# A nanobody against the epsilon subunit of ATP synthase F1: reading a mixed surface of strands and loops

The target is the epsilon subunit of ATP synthase F1 from an unclassified *Veillonella*, a component of the enzyme's rotating central stalk. The structures here are models and every ranking comes from computed interface scores; nothing has been measured in the laboratory.

Target sequence: MSEGKTMHLDVITPDKKAFSGEVKFVVVRTELGELGILPRHADLVAALEIAPLRIDLPDGTRQFMANFGGFMEIKNNVITIVTPNCELPDESTKTVPNALKHVRKNV

Starting nanobody sequence: QVQLVESGGGLVQSGDSLRLSCTASGRSISDFFLGWYRQAPGKRRELVADIGSAGITAYADSVKGRFTISRDNTKDTVYLQMNSLKPEDTAVYYCNAFDMDTAEEYWGKGTQVTVSS

The two are predicted to dock like this:
């Protein structure tokens, strides 16, 4: 169990809440660049780019999701991401997230 | 392949300043999300500060106002300026580089910082 602070993360797609839970660190790519979010981050709204979303859990494990845009709101220690699509990485390998693969298939 | 090498650690007194450096080889750091972590004896490794490719920074509450992270992409180096050091800042400090496009992560071997009262 983490002894540090946590924050709440919701990742919402049109079909479902793709993630909901306590986290200790989130890395996103916003329109202004990459942002590392720690608990009690100042309030903010940002547009998100297509890139991996990194989630560090209180137990020390990391999760990645391929995020396909959308928006993020940070308010009162709650991160809400509303995105048109989010995909889990291949669990059998520590490979490039599916979002990157989808972006590259136009080549 | 990316190698990260930290330097600048040492033994100092409470109230002193230190600047840590972390130099990357193999690839330019311009594409990386960079961070400093620390691990004190008997504790889990914790994030101290991070800095994105566009220069957006974040800090753990315990160091905010005392520590400053910066990057110099022309030297492939990330820095941690640590002011007003306290005994509780004693730890091994690790450099971390994270590629936001590939999810690849690289760690340095660490540098010891010891702050005596």
């Amino acid at each position: 169990m983490s002894e540090g602070k946590t924050m709440h993360l919701d990742v919402i797609t049109p079909d479902k809440k793709a993630f909901s839970g306590e986290v200790k660190f989130v890395v996103v790519r916003t329109e202004l660049g990459e942002l590392g979010i720690l608990p009690r981050h100042a309030d903010l709204v940002a547009a998100l780019e297509i890139a991996p979303l990194r989630i560090d859990l209180p137990d020390g494990t990391r999760q990645f999701m391929a995020n396909f845009g959308g928006f993020m709101e940070i308010k009162n220690n709650v991160i809400t991401i509303v995105t048109p699509n989010c995909e889990l990485p291949d669990e059998s390998t520590k490979t490039v997230p599916n979002a990157l693969k989808h972006v590259r298939k136009n080549v | 392949q990316v190698q990260l090498v930290e330097s600048g650690g040492g033994l100092v007194q409470s109230g002193d300043s230190l600047r840590l450096s972390c130099t990357a080889s193999g690839r330019s750091i311009s594409d990386f999300f960079l961070g400093w972590y620390r691990q004190a004896p008997g504790k889990r490794r914790e994030l101290v500060a991070d800095i994105g490719s566009a220069g957006i920074t974040a800090y753990a509450d315990s160091v905010k106002g005392r520590f400053t992270i910066s990057r110099d992409n022309t030297k492939d180096t990330v820095y941690l300026q640590m002011n007003s050091l306290k005994p509780e800042d004693t730890a091994v400090y690790y450099c971390n580089a994270f590629d936001m496009d590939t999810a690849e992560e690289y760690w340095g071997k660490g540098t010891q910082v010891t702050v005596s009262s």

The chemical problem is one of mixture. The site is built mostly from strands and loops, and it sets greasy side chains (Phe25, Val27, Leu32, Leu35, Leu38, Phe64) beside charged ones (Arg29, Glu34, Arg54, Arg62). A binder has to cover the first group without leaving the second unanswered.

In the starting model, the binder's Phe33 (CDR1) lies against target Phe25, Val27, Glu34 and Gly36. In CDR2, Ser53 hydrogen-bonds to target Glu34 through both backbone and side chain, and Ile56 covers target Leu32. In CDR3, Asp101 pairs with target Arg29, Glu105 with target Arg54 and Arg62, and Phe98 covers target Arg54 and Phe64. This nanobody is the first current lead. Residues are numbered sequentially along each chain, not by an antibody scheme.

## 1. Leucine in place of Ala54, arginine in place of Asp101

This pair of mutations ranks lower than the current lead, which stays unchanged. In the lead, binder Ala54 (CDR2) makes only slight contact with target Leu32, Gly33 and Glu34, while binder Asp101 (CDR3) forms a salt bridge with target Arg29. The model finds no reliable placement for the variant, so its new contacts cannot be read. A plausible reason is charge: arginine at 101 would face target Arg29 with a like charge where there was an opposite one.

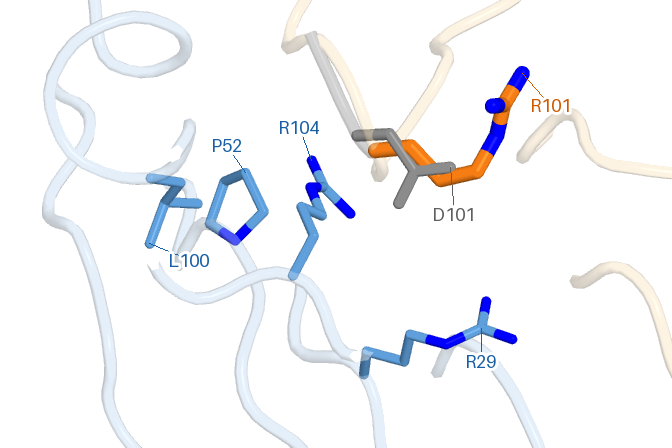
Arginine in place of Asp101 near target Arg29, Pro52, Leu100 and Arg104, with the old side chain in gray, the new one in orange and the target's residues in blue. In every panel, a dashed line is a polar contact in that particular model; the description keeps to bonds found in a majority of the models.

## 2. Leucine in place of Phe33, proline in place of Ser53

The predicted effect is negative, and the current lead is kept. Binder Phe33 covers target Phe25, Val27, Glu34 and Gly36; binder Ser53 holds target Glu34 with two kinds of hydrogen bond. The variant has no trustworthy modelled position. Leucine remains greasy, whereas proline removes the serine hydroxyl and stiffens the backbone, so the loss of polar contact with Glu34 may matter. The trial does not separate the two mutations.

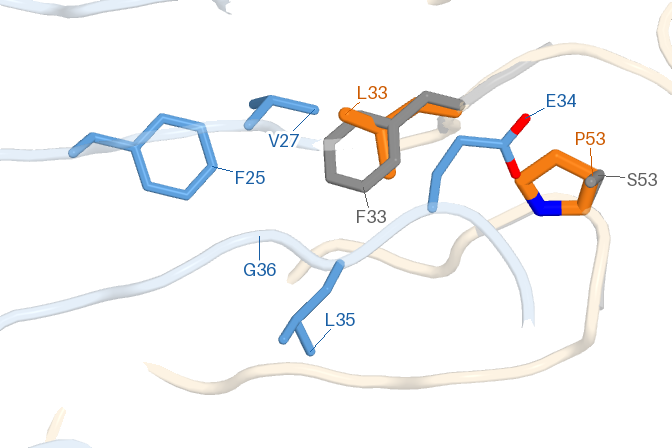
Leucine in place of Phe33 and proline in place of Ser53, laid onto the earlier design's pose, near target Phe25, Val27, Glu34, Leu35 and Gly36.

## 3. Histidine in place of Tyr59, leucine in place of Phe98

This variant ranks about level with the current lead, so it is not carried forward. Binder residue 59, at the end of CDR2, grazes target Leu38 as tyrosine and does the same as histidine. In CDR3, Phe98 spans target Arg54 and Phe64; Leu98 keeps Phe64 but lets go of Arg54. Binder Ala103 gains contact with target Pro52. Leucine is smaller and not aromatic, which may explain its shorter reach, and the new contact at Ala103 may offset the loss.

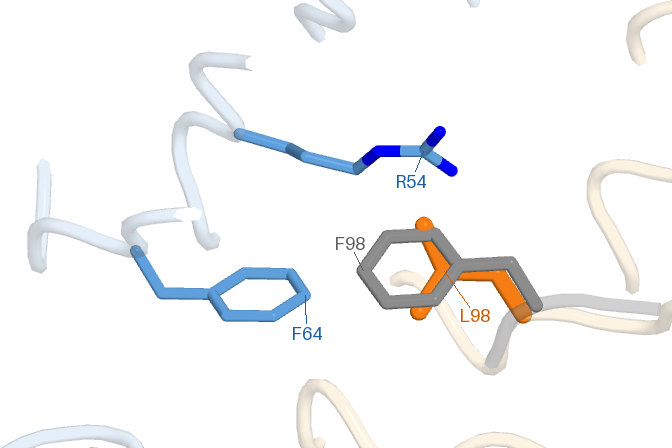
Leucine in place of Phe98 near target Arg54 and Phe64.

## 4. Alanine in place of Ser53, tyrosine in place of Glu105

The combination is computed to be unfavorable, and the current lead stands. Binder Ser53 hydrogen-bonds to target Glu34, and binder Glu105 (CDR3) makes salt bridges with target Arg54 and Arg62. No dependable pose emerges for the variant. Tyrosine carries no negative charge to answer the two arginines, a likely cost, though alanine also removes the hydroxyl at 53 and the two effects are tangled together.

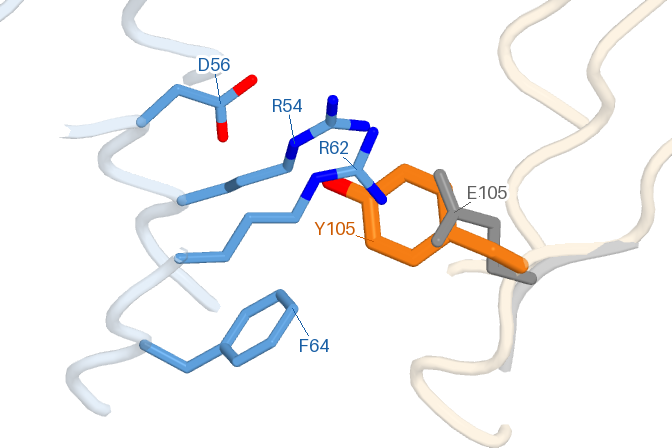
Tyrosine in place of Glu105, laid onto the earlier design's pose, near target Arg54, Asp56, Arg62 and Phe64.

## 5. Tryptophan in place of Ile56, tryptophan in place of Glu105

Two tryptophans together rank lower, and the current lead does not change. Binder Ile56 (CDR2) sits over target Leu32, and binder Glu105 pairs with target Arg54 and Arg62. The model cannot place the variant with confidence. At 105 the negative charge is again absent, which probably leaves the arginines without a partner. Whether the larger ring at 56 also hurts cannot be told from this trial.

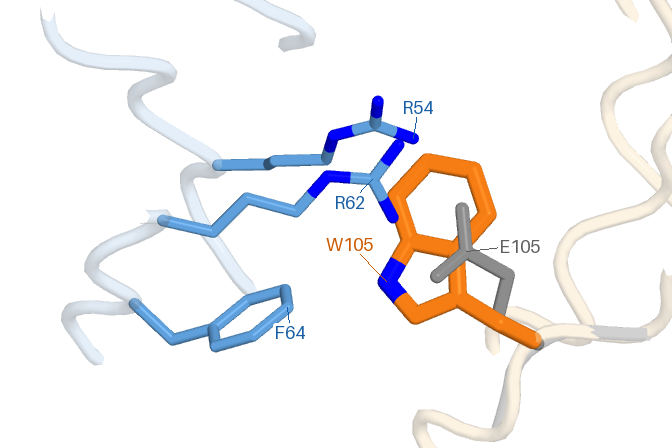
Tryptophan in place of Glu105, laid onto the earlier design's pose, near target Arg54, Arg62 and Phe64.

## 6. Valine in place of Gly52, glutamate in place of Asp101

The predicted effect is negative, leaving the current lead in place. Binder Gly52 (CDR2) lightly touches target Glu34, and binder Asp101 pairs with target Arg29. The variant's pose is uncertain. Glutamate has the same charge as aspartate, so charge alone does not explain the drop. Added bulk in both side chains is a possible cause, but the trial cannot say which one matters.

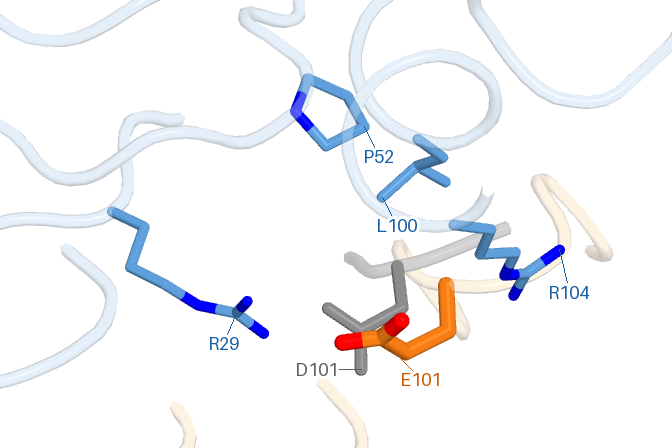
Glutamate in place of Asp101, laid onto the earlier design's pose, near target Arg29, Pro52, Leu100 and Arg104.

## 7. Alanine in place of Ser53, valine in place of Ile56

Here too the variant ranks lower, and the current lead is retained. Binder Ser53 bonds to target Glu34 while its neighbor Ile56 covers target Leu32. Both replacements are smaller, and the variant has no well-defined modelled position. Valine is still greasy, so the clearer chemical change is the missing hydroxyl at 53, though shortened cover over Leu32 could contribute.

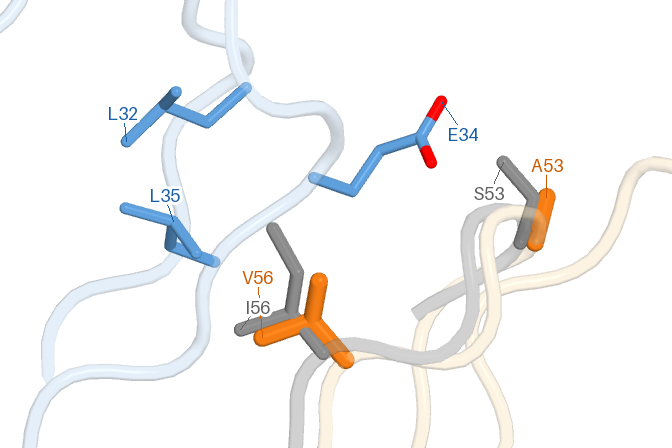
Alanine in place of Ser53 and valine in place of Ile56 near target Leu32, Glu34 and Leu35.

## 8. Valine in place of Phe33, glutamate in place of Ala54

This pair ranks higher, and the variant becomes the current lead. Phe33 had contacted target Phe25, Val27, Glu34 and Gly36; Val33 keeps only Glu34. Glu54 now rests against target Gly33, where alanine had brushed Leu32, Gly33 and Glu34. Elsewhere, binder Arg44 comes up against target Asp59, and binder Ala58 against target Gly36. The loss of aromatic cover would not suggest a gain, and the contacts do not show which mutation is responsible.

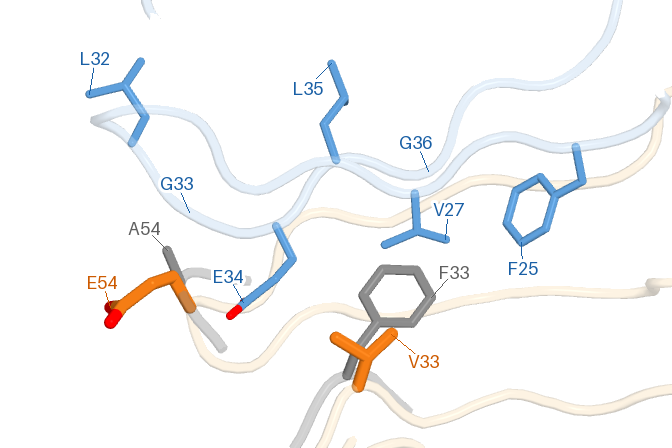
Valine in place of Phe33 and glutamate in place of Ala54 near target Phe25, Val27, Leu32, Gly33, Glu34, Leu35 and Gly36.

## 9. Leucine in place of Ile56, valine in place of Ala103

The mutations are computed to be unfavorable together, and the current lead remains. In this lead, binder Ile56 lies on target Gly33; Leu56 reaches Leu32, Gly33 and Leu35. Binder Ala103 (CDR3) touches target Phe64 and Val96, while Val103 touches Phe64 and Pro97. Contacts are kept or extended at both positions, so they do not explain the lower ranking.

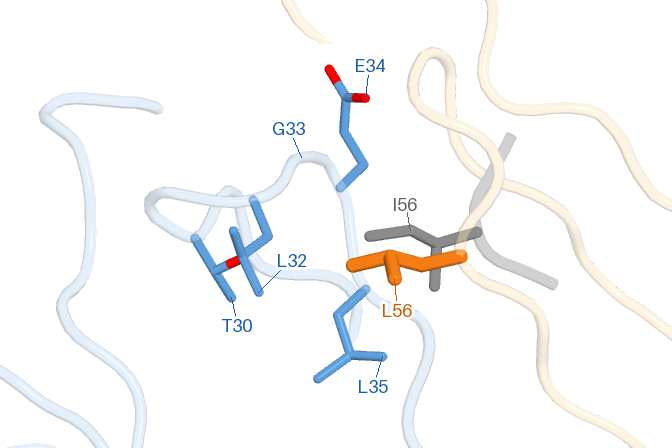
Leucine in place of Ile56 near target Thr30, Leu32, Gly33, Glu34 and Leu35.

## 10. Leucine in place of Met100, arginine in place of Asp101

The variant ranks far lower, and the current lead is unchanged. Binder Met100 (CDR3) lies over target Val27, Val28, Arg29 and Glu34; binder Asp101 forms salt bridges with target Arg29 and Arg104. The model loses any reliable placement. Leucine is still greasy, but arginine at 101 brings positive charge toward two arginines, so repulsion is the more obvious suspect.

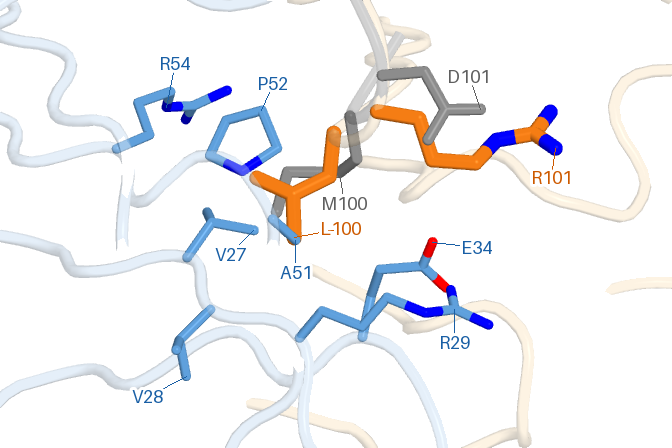
Leucine in place of Met100 and arginine in place of Asp101 near target Val27, Val28, Arg29, Glu34, Ala51, Pro52 and Arg54.

## 11. Valine in place of Asp50, tryptophan in place of Thr102

The predicted effect is negative, and the current lead holds. Binder Asp50 (CDR2) sits against target Phe25, and binder Thr102 (CDR3) brushes target Val96. In the variant the whole nanobody docks differently: Val50 meets target Val45 and Phe71, and Trp102 grazes target Pro14. Because the binding mode itself shifts, the contacts cannot assign the loss to either side chain.

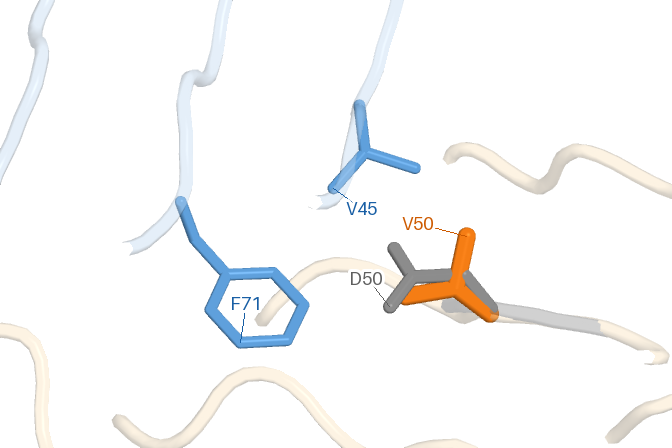
Valine in place of Asp50 near target Val45 and Phe71, with the old binder laid onto the new pose.

## 12. Proline in place of Ser53, phenylalanine in place of Ile56

This double change ranks far lower, so the current lead carries on. Binder Ser53 still has its backbone and side-chain hydrogen bonds to target Glu34, and binder Ile56 lies on target Gly33. The variant has no confidently modelled contacts. Proline cannot replace the serine hydroxyl, a likely part of the cost; the bulkier aromatic ring at 56 may add to it.

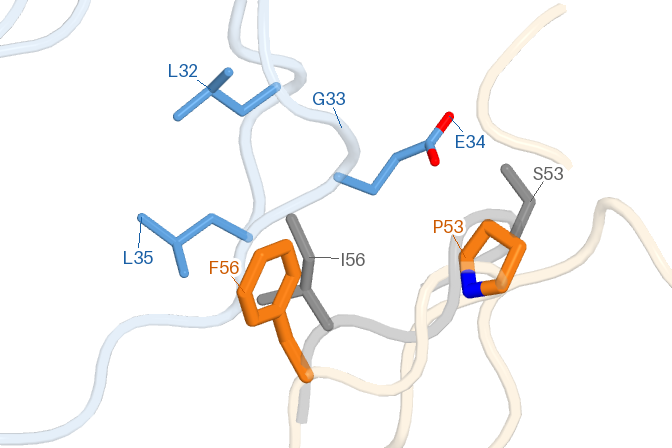
Proline in place of Ser53 and phenylalanine in place of Ile56 near target Leu32, Gly33, Glu34 and Leu35.

## 13. Glycine in place of Asp50, isoleucine in place of Tyr59

The pair is computed to be strongly unfavorable, and the current lead is kept. Binder Asp50 contacts target Phe25, whereas binder Tyr59 only skims target Leu38. No convincing pose is found for the variant. Glycine has no side chain with which to cover Phe25, which may be the larger loss, but the trial does not isolate it.

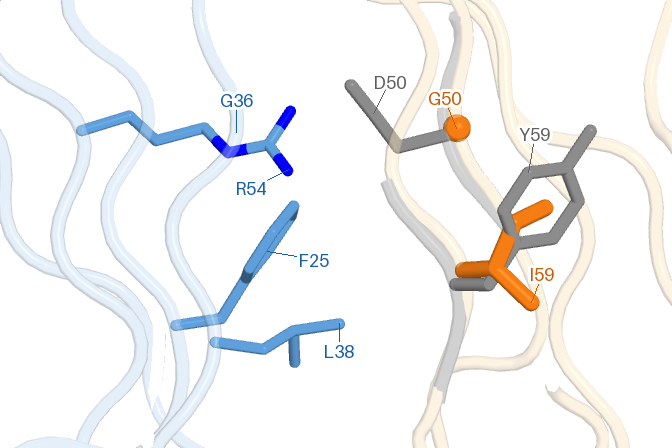
Glycine in place of Asp50 and isoleucine in place of Tyr59, laid onto the earlier design's pose, near target Phe25, Gly36, Leu38 and Arg54.

## 14. Glutamate in place of Gly52, leucine in place of Phe98

The variant ranks far lower, and the current lead stays as it is. Binder Gly52 sits lightly beside target Glu34, and binder Phe98 covers target Arg54 and Phe64. The model gives the variant no settled position. Glutamate at 52 would bring a negative charge toward one already there, so repulsion is a reasonable inference. Leucine at 98, paired with a different mutation in trial 3, left the ranking about level.

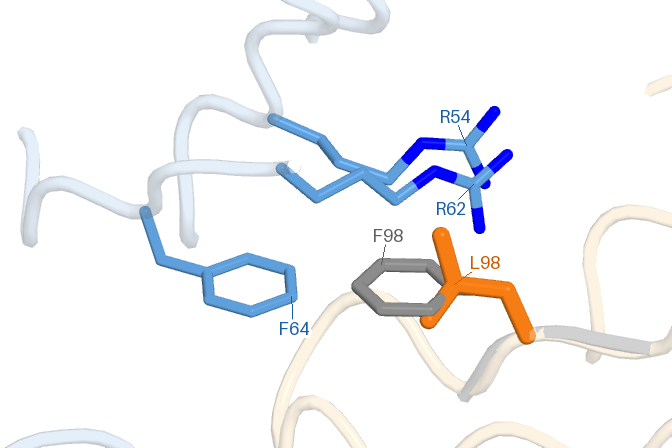
Leucine in place of Phe98, laid onto the earlier design's pose, near target Arg54, Arg62 and Phe64.

## 15. Serine in place of Tyr59, threonine in place of Ala103

The predicted effect is strongly positive, and this variant becomes the current lead. Ser59 grazes target Leu38 just as tyrosine did. Thr103 contacts target Pro52, Phe64 and Pro97, where alanine had met Phe64 and Val96. Around them, binder Asp50 gains target Gly36, Ile56 trades Gly33 for Leu35, and Asp61 reaches Arg40; Arg44 leaves Asp59 and Ala58 leaves Gly36. Threonine's slightly larger side chain may help it span more of the surface, but the credit cannot be divided.

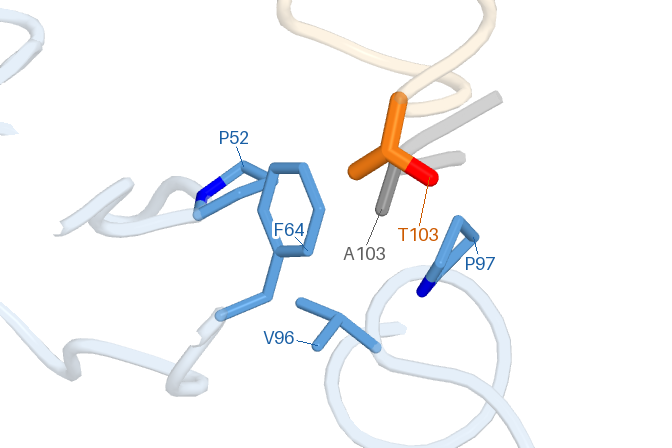
Threonine in place of Ala103 near target Pro52, Phe64, Val96 and Pro97.

## 16. Leucine in place of Val33, leucine in place of Ile56

Together these mutations rank higher, and the variant takes over as the current lead. Val33 had touched only target Glu34; Leu33 also covers Phe25 and Val27. Leu56 adds Gly33 to the Leu32 and Leu35 already held by isoleucine. Binder Glu54 now forms a salt bridge with target Arg29 and a side-chain hydrogen bond to the backbone of Glu34, and Met100 gains Arg54 while leaving Val28. In exchange, Tyr37 loses its hydrogen bond to Arg54, and Ser53 loses its side-chain bond to Glu34. Wider greasy cover is a likely contributor, but neither leucine can be credited alone.

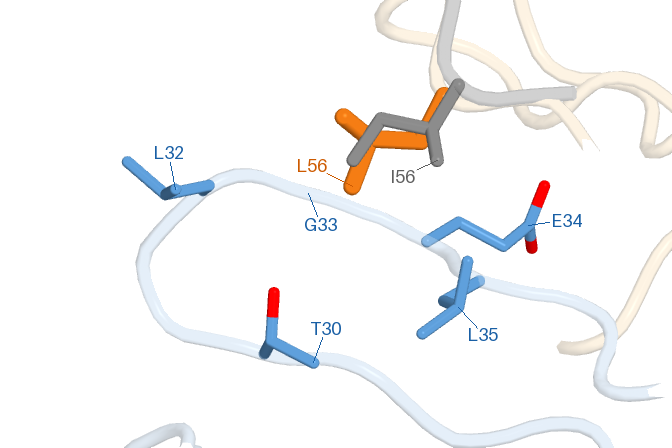
Leucine in place of Ile56 near target Thr30, Leu32, Gly33, Glu34 and Leu35.

## 17. Asparagine in place of Leu56, glutamate in place of Ala58

This combination ranks far lower, and the current lead is retained. Asn56 makes side-chain hydrogen bonds to the backbone of target Leu32 and Glu34 and still touches Leu35, but gives up leucine's packing on Leu32 and Gly33. Glu58 presses on target Leu38 and His41, where alanine lightly touched Gly36, Leu38 and His41. Binder Glu54 loses both its salt bridge with Arg29 and its bond to the Glu34 backbone, Leu33 leaves Glu34, and Asp101 pairs with Arg29 instead. Polar asparagine probably suits this greasy patch less well than leucine, despite its new hydrogen bonds.

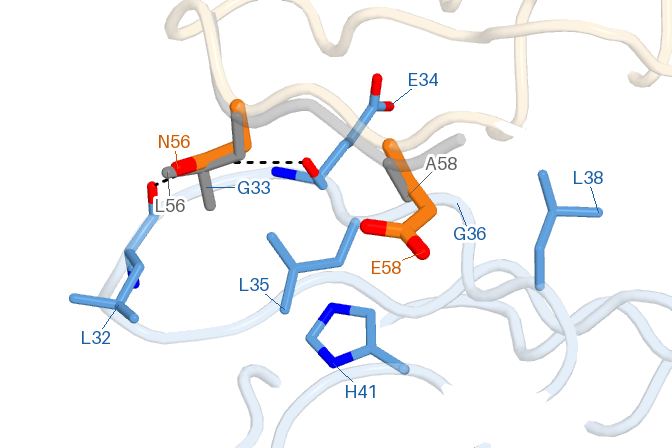
Asparagine in place of Leu56 and glutamate in place of Ala58 near target Leu32, Gly33, Glu34, Leu35, Gly36, Leu38 and His41.

## The best design and what this target wants

The best design overall is the lead from trial 16, predicted to rank far above the starting nanobody. It carries Leu33, Glu54, Leu56, Ser59 and Thr103.

Final nanobody sequence: QVQLVESGGGLVQSGDSLRLSCTASGRSISDFLLGWYRQAPGKRRELVADIGSEGLTASADSVKGRFTISRDNTKDTVYLQMNSLKPEDTAVYYCNAFDMDTTEEYWGKGTQVTVSS

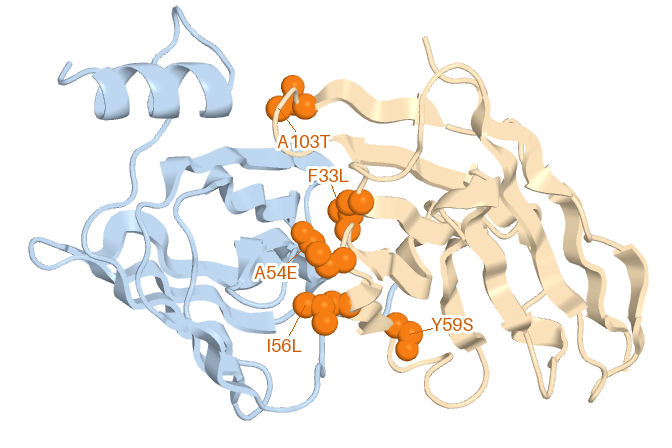
The whole final complex, with the target in pale blue, the binder in pale orange and the side chains that differ from the start shown as orange spheres.

The predictions favor a greasy core framed by well-placed charge. Positions 33 and 56 carry much of that core. Leucine at 33 covers target Phe25 and Val27, and leucine at 56 covers Leu32, Gly33 and Leu35. Each also appears in a losing pair, so partners matter. Tryptophan, phenylalanine, valine and asparagine at 56 all appear only in variants that rank lower.

Ser53 is best left alone: alanine and proline each fail in two pairings, and the final model keeps its backbone hydrogen bond to target Glu34. At 54, glutamate suits the neighborhood of target Arg29, while leucine appears only in a losing pair. Glu105 answers Arg62, and neither tyrosine nor tryptophan replaces it successfully. Arginine at 101 is best avoided near Arg29; glutamate there also ranks lower, so aspartate is the safer choice even though its salt bridge is absent from the final contacts.

Elsewhere the lessons are softer. Asp50, which contacts target Phe25 and Gly36, and Gly52, beside Glu34, are each best kept, since every variant that changes them ranks lower. Phe98 covers Arg54 and Phe64, though leucine there is once about neutral. Threonine at 103 sits in a strongly favorable pair, valine in an unfavorable one. Position 59 makes little contact and appears to tolerate polar side chains better than isoleucine. Since the mutations were always tested in pairs, these are preferences to test singly, not settled rules.